Tuning a nanobody against a T cell receptor alpha variable domain

The starting design is a 116-residue nanobody (VHH) that has no reliable predicted placement on its target, human T cell receptor alpha variable 36/delta variable 7. None of these binders has been made or assayed; structures and binding effects alike are predictions.

Target sequence: EDKVVQSPLSLVVHEGDTVTLNCSYEVTNFRSLLWYKQEKKAPTFLFMLTSSGIEKKSGRLSSILDKKELFSILNITATQTGDSAIYLCAVE

Starting design: QLQLVESGGGLVQAGGSLRLSCTASGSSYLMGWFRQGPGKEREFVAYIQVGDGSTYYADSVKGRFTISRDNAKNTLYLQMNSLKSEDTAVYYCAAIRLGYVNRLVWGKGTRVTVSS

Co-folded model of the target and the binder:
């Protein structure tokens, strides 16, 4: 049975903090992982990762995938109130 | 089950234009385009939010490419203008299918070749 577990489920931080979000997965025939931000009904694309060890960056956000330990990390630095959202991962 | 079918690829001269289409067999979140150039990993090109129609582009294509969606036909478009040799790639349509595990779903791809 395929599983994806995200942690933490919720987090309250001070502006300026660095936040680390985790997506752990156990899926058959894994190929890629997508991070997105859920705002109201319309998700916003963040990162698509296919290779271990390669850090992707976009502004204050960064992400890395570990295919050996089966997880991905999403980092948000210098957090702002506009970063308050639900962050989700989707797997291929 | 969500299926994505791309079309519209082909050979085009640098500076030219091409319009890609992707038809989805169902409703989905996050319709977008990715591409994979020779010897490269698949990279983000553009996406459009299904709900409010907001668009986002990779820096390398901003001002040259336009993504749009026809909700009635469940079809995603990518208008590519001012094409460069660096745009040569297989272009893939992508979507998220929601479920117990959210799934990233790809189309088969359509090849674009930009000649000098």
């Amino acid at each position: 049975e395929d599983k994806v577990v995200q942690s933490p489920l919720s987090l309250v931080v001070h502006e300026g903090d660095t936040v680390t979000l985790n997506c752990s997965y156990e899926v058959t025939n894994f190929r890629s992982l997508l991070w997105y931000k859920q705002e109201k009904k319309a998700p916003t694309f963040l990162f698509m990762l296919t290779s271990s060890g390669i850090e992707k960056k976009s502004g204050r956000l960064s992400s890395i995938l570990d295919k050996k330990e089966l997880f991905s990390i999403l980092n948000i630095t210098a957090t702002q109130t506009g970063d308050s959202a639900i962050y989700l991962c989707a797997v291929e | 089950q969500l299926q994505l079918v791309e079309s519209g690829g082909g050979l085009v001269q640098a500076g030219g234009s091409l319009r890609l289409s992707c038809t989805a067999s169902g409703s989905s979140y996050l319709m977008g385009w990715f591409r994979q150039g020779p010897g490269k990993e698949r990279e983000f090109v553009a996406y459009i939010q299904v709900g409010d129609g907001s668009t986002y582009y990779a820096d390398s294509v901003k001002g040259r490419f336009t993504i749009s969606r026809d909700n009635a036909k469940n079809t995603l478009y990518l208008q590519m203008n001012s094409l460069k040799s660096e745009d040569t790639a297989v272009y893939y349509c992508a979507a998220i299918r929601l479920g117990y595990v959210n799934r990233l779903v790809w189309g088969k791809g359509t090849r674009v070749t930009v000649s000098s």

Numbering runs sequentially along each chain, without an antibody scheme. Target residues are always labelled as such, and all others are the binder's. Each mutant is built on and compared with the template, the best design so far.

Against the target, the Y47M mutant is predicted to perform slightly better than the starting design. Position 47 lies at the entrance to CDR2, the second binding loop, and the binder now takes a defined position with M47 against target P43 and F45. A flexible, nonpolar side chain may fit these two rings better than tyrosine does. This mutant becomes the template.

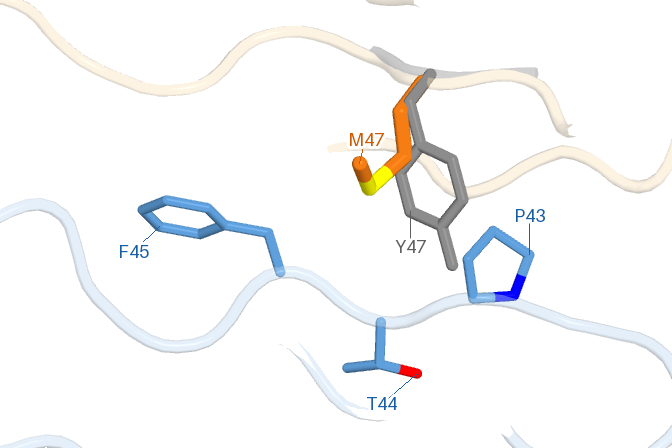
Y47M near target P43, T44 and F45, with the old binder laid onto the new pose, the old side chain gray, the new one orange and target residues blue. These views use one predicted model apiece and draw its polar contacts as dashes; the description keeps to bonds found in a majority of the models.

Y100L, in the CDR3 loop, appears detrimental to predicted binding. Y100 only grazes target E1, D2 and K3, yet with leucine the binder can no longer be placed reliably. Leucine may be a poor neighbor for this charged end of the target, though such light contacts explain little. Y100 stays.

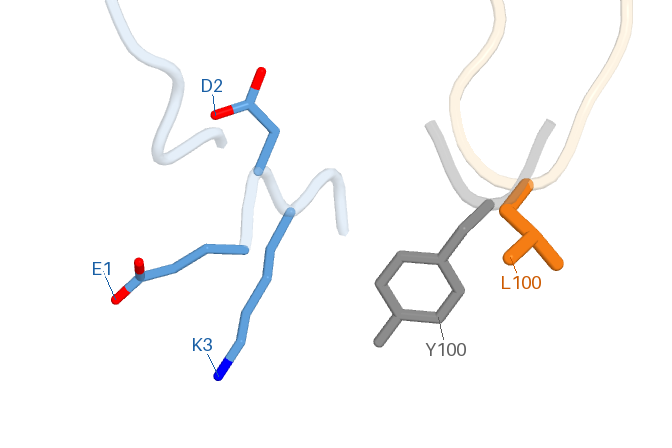
Y100L beside target E1, D2 and K3.

Carrying Q49Y in CDR2, the binder forms a modelled interaction about as strong as the template's. Q49 hydrogen bonds to target Q38 and rests on target P43. Tyrosine instead lies against target Q38, A42 and P43 and bonds to the backbone of target E39. Elsewhere, Y29 and N102 gain hydrogen bonds, while R42 approaches the similarly charged target R31. Gains and costs may cancel, and the substitution is not kept.

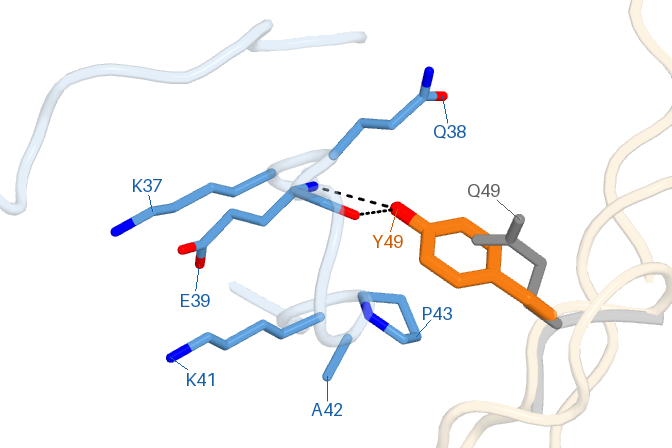
Q49Y with target Q38, E39, A42 and P43.

Introducing Y100S leaves predicted affinity about the same. Serine replaces the ring that brushes target E1, D2 and K3, and the mutant's placement is uncertain. Set beside the leucine result, this suggests that the ring is dispensable and that a hydroxyl-bearing residue suits these charged surroundings. The template is unchanged.

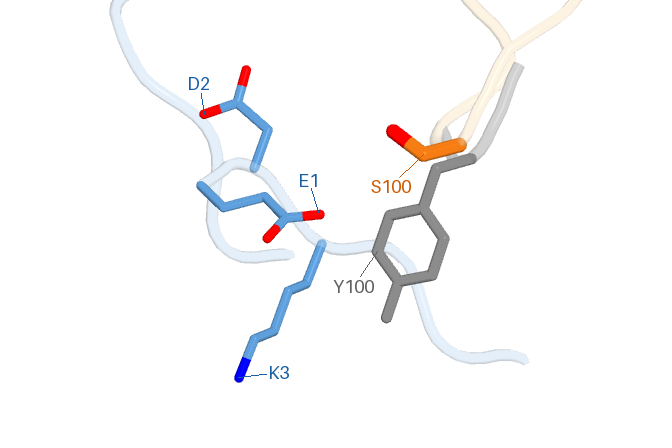
Y100S beside target E1, D2 and K3.

For Y56M, on the strand leaving CDR2, computed binding is lower. Y56 lies across target P43, T44 and F45, whereas the methionine mutant finds no clear binding position. A flexible chain probably cannot replace the broad, flat surface of tyrosine, so Y56 remains.

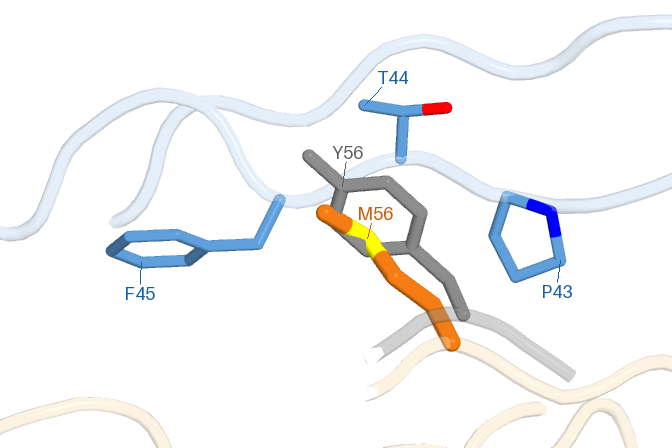
Y56M with target P43, T44 and F45.

The Y56F mutant is expected to perform worse against the target than the template. Phenylalanine keeps the ring that meets target P43, T44 and F45 and lacks only the hydroxyl, but the placement again becomes uncertain. Both replacements point to a need for tyrosine itself, although the template's contacts show no hydrogen bond from Y56 to explain it. Tyrosine is retained.

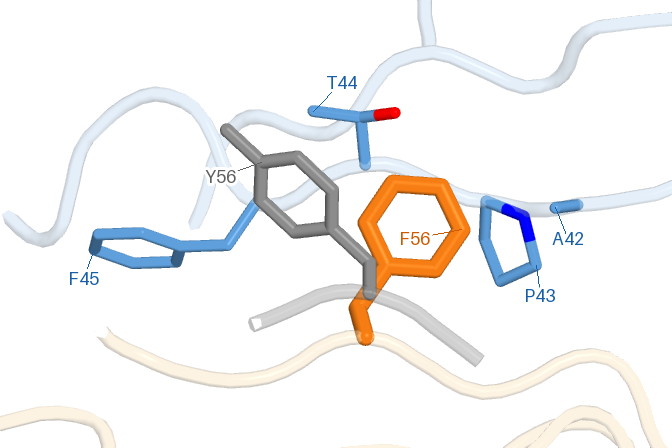
Y56F with target A42, P43, T44 and F45.

S28T/Y29D/Q49D, spanning CDR1 and CDR2, appears highly beneficial to predicted binding. Position 28 makes no lasting contact before or after. Y29 leans on and hydrogen bonds to target Y36, while D29 has no stable partner. D49 gives up the glutamine's hydrogen bond and only skims target Q38 and P43.

These local losses do not explain the gain. Elsewhere, F34 takes over from I96 against target L34, and N102 gains a hydrogen bond to the backbone of target C89. Smaller side chains at 29 and 49 may let the binder settle differently, but no single substitution can be credited. All three enter the template.

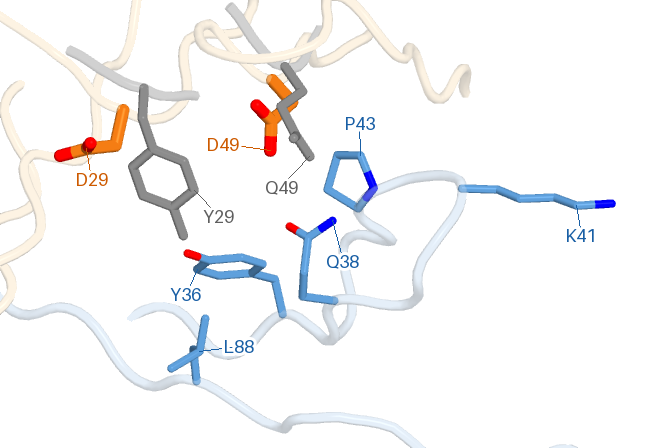
Q49D and Y29D with target Y36, Q38, K41, P43 and L88.

Carrying M47Y/D49Y/Y100S, the binder forms a far weaker modelled interaction than the template. M47 covers target P43, T44 and F45; Y47 loses the threonine contact but bonds to the proline's backbone. Y49 turns a light touch into a hydrogen bond with target Q38 and packing on target P43, while position 100 remains peripheral.

Y56 also gains contacts, but L30 leaves target Y36 and P43, and F34 leaves target L34. The added rings may shift the binder at the expense of that packing, though the substitutions cannot be judged separately. New hydrogen bonds do not guarantee a better design, and this one is set aside.

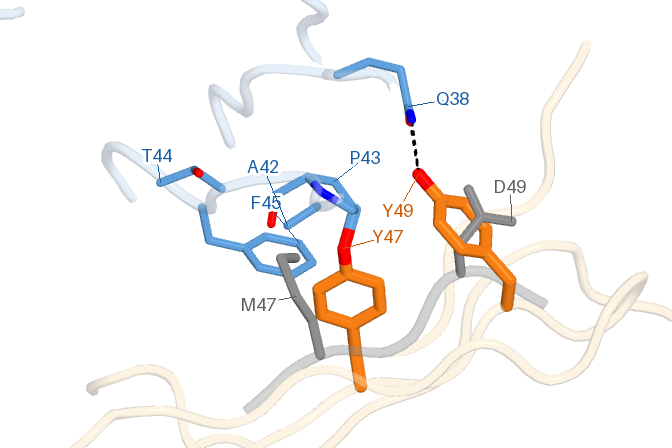
M47Y and D49Y with target Q38, A42, P43, T44 and F45.

Introducing V101Q into CDR3 sharply lowers predicted affinity. V101 nestles against target D2, K3 and V4, and with glutamine no dependable arrangement emerges. Despite the nearby charges, this spot seems to suit a compact nonpolar side chain better than a longer polar one. V101 stays.

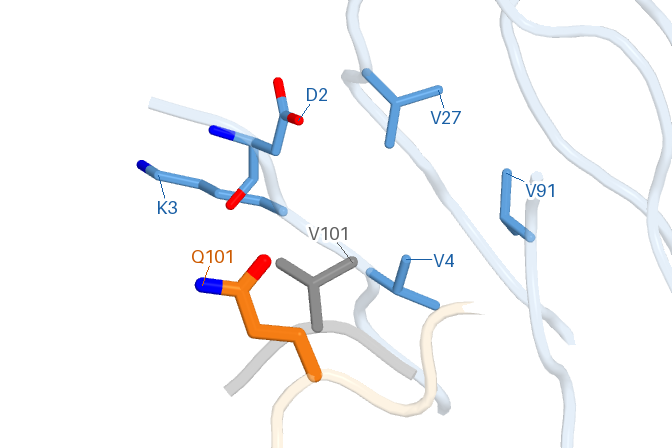
V101Q with target D2, K3, V4, V27 and V91.

For M47W/S54L/I96F, computed binding is much lower. In the template, M47 covers target P43 to F45, S54 in CDR2 bonds to the backbone of target K41 and touches target A42, and I96 in CDR3 meets target Y36 and A90. The mutant cannot be positioned with confidence. Every substitution adds bulk, so crowding is plausible, but its source is unresolved. None is kept.

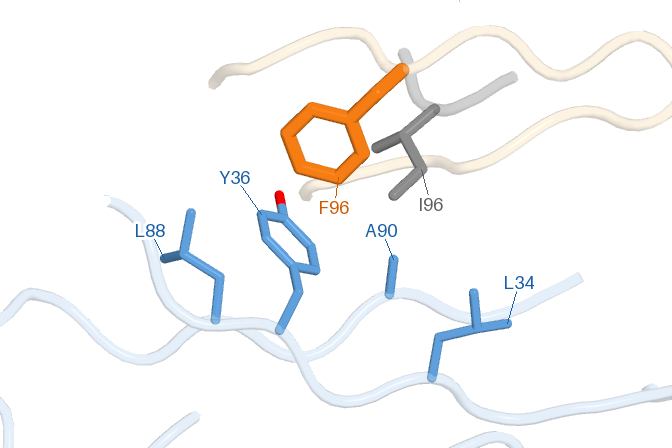
I96F with target L34, Y36, L88 and A90.

Against the target, the L104V mutant is predicted to perform far worse than the template. L104, late in CDR3, contacts target L34, A90, V91 and E92 and forms a backbone-to-backbone hydrogen bond with target V91. Valine keeps that bond but no longer reaches target E92. Although D52 gains contact with target K41, F34, Y56 and I96 lose target L34, P43 and A90, respectively. The shorter side chain seems to loosen packing across the interface, and leucine is retained.

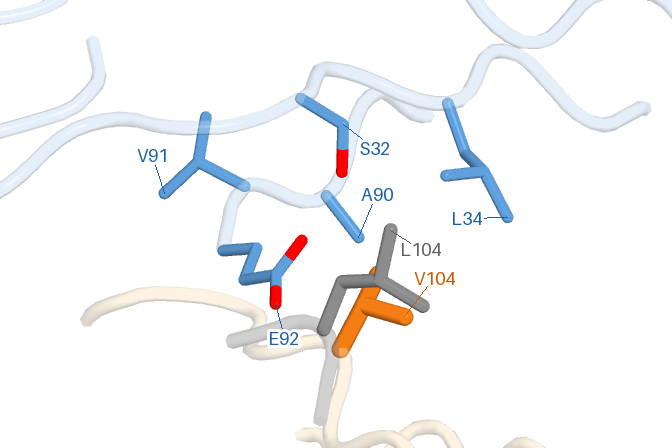
L104V with target S32, L34, A90, V91 and E92.

R103M, also in CDR3, appears harmful to modelled binding. R103 lies against target D2 and forms a salt bridge with it, whereas methionine merely brushes target A90 and V91. Methionine is long but uncharged, so the lost charge pairing is the likely cost. R103 stays.

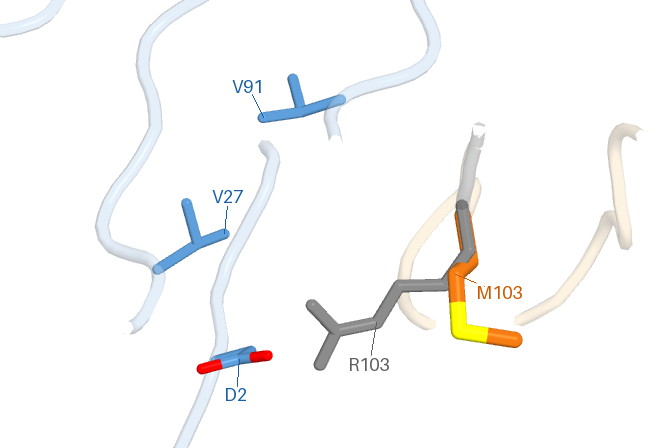
R103M with target D2, V27 and V91.

Carrying D52S in CDR2, the binder is predicted to form a stronger interaction than the template. D52 grazes target K40, S52 grazes target K41, and Y56 loses its contact with target P43. These contacts do not explain the improvement, especially since an acid near lysines would usually seem favorable. Serine may suit the loop's shape or be easier to pull away from water. D52S joins the template.

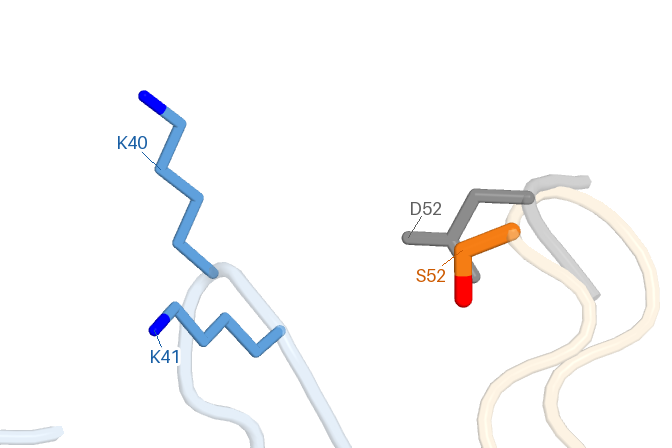
D52S beside target K40 and K41.

Introducing L104V into this updated template probably lowers predicted affinity. Valine again preserves the backbone bond to target V91 while losing target E92. F34 again parts from target L34, and this time L30 parts from target P43. The result is less certain than before, but it too suggests that leucine's reach supports neighboring contacts. L104 remains.

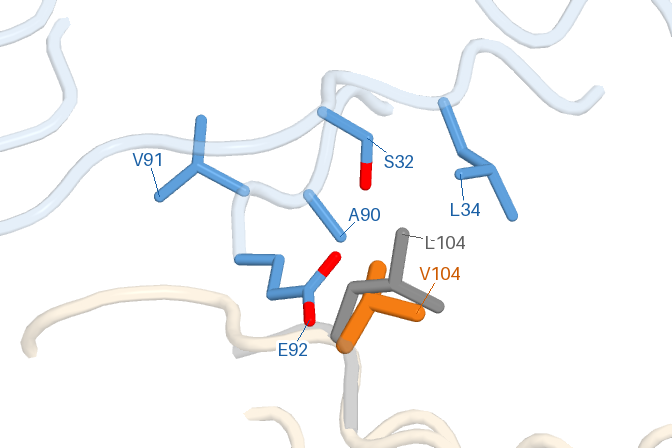
L104V in the S52 template, with target S32, L34, A90, V91 and E92.

For Y56V/L98Y/Y100W, expected binding is far lower. Y56 rests on target T44 and F45, while valine only skims target P43 and T44. In CDR3, position 98 touches target Y36 lightly with either side chain, and W100 loses the tyrosine's faint contacts with target D2 and V4. I96 and N102 gain contacts, but F34, M47 and V101 lose target M48, F45 and D2, respectively. A cost from removing Y56 would fit the earlier mutants, though the other substitutions may contribute. The template stands.

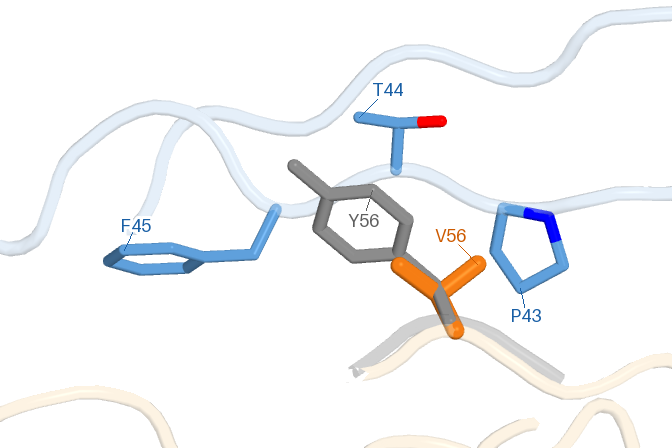
Y56V with target P43, T44 and F45.

The best design overall is S28T/Y29D/Y47M/Q49D/D52S. It is predicted to bind far better than the start, and its interface is modelled with moderate confidence.

Final design: QLQLVESGGGLVQAGGSLRLSCTASGSTDLMGWFRQGPGKEREFVAMIDVGSGSTYYADSVKGRFTISRDNAKNTLYLQMNSLKSEDTAVYYCAAIRLGYVNRLVWGKGTRVTVSS

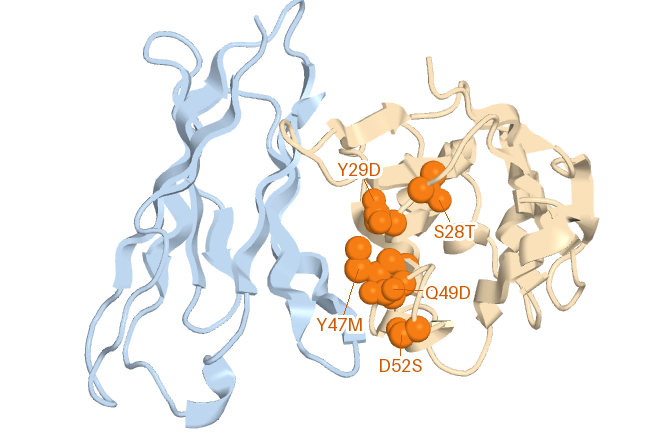
The final complex, with the target pale blue, the binder pale orange and side chains that differ from the start as orange spheres.

For this target, the predictions favor a CDR3 that pairs with the strand around target V91 through the backbones of N102 and L104. Along it they prefer compact, nonpolar V101 against target D2 to V4, positive R103 opposite target D2, and the full length of L104 between target L34 and E92. The final model also has I96 on target Y36 and A90, F34 on target L34, F45 and M48, W106 hydrogen bonded to target S32 and E92, and E41 in a salt bridge with target K56, though no mutant isolates their contributions.

Around target K41 to F45, the predictions favor tyrosine at 56, serine at 52 and, slightly, flexible methionine at 47, with small S54 bonding to the target backbone. T28, D29 and D49 are favored as a set. They argue against shortening L104, neutralizing R103, placing glutamine at 101 or leucine at 100, replacing Y56 even with phenylalanine, and adding several bulky side chains to the interface at once.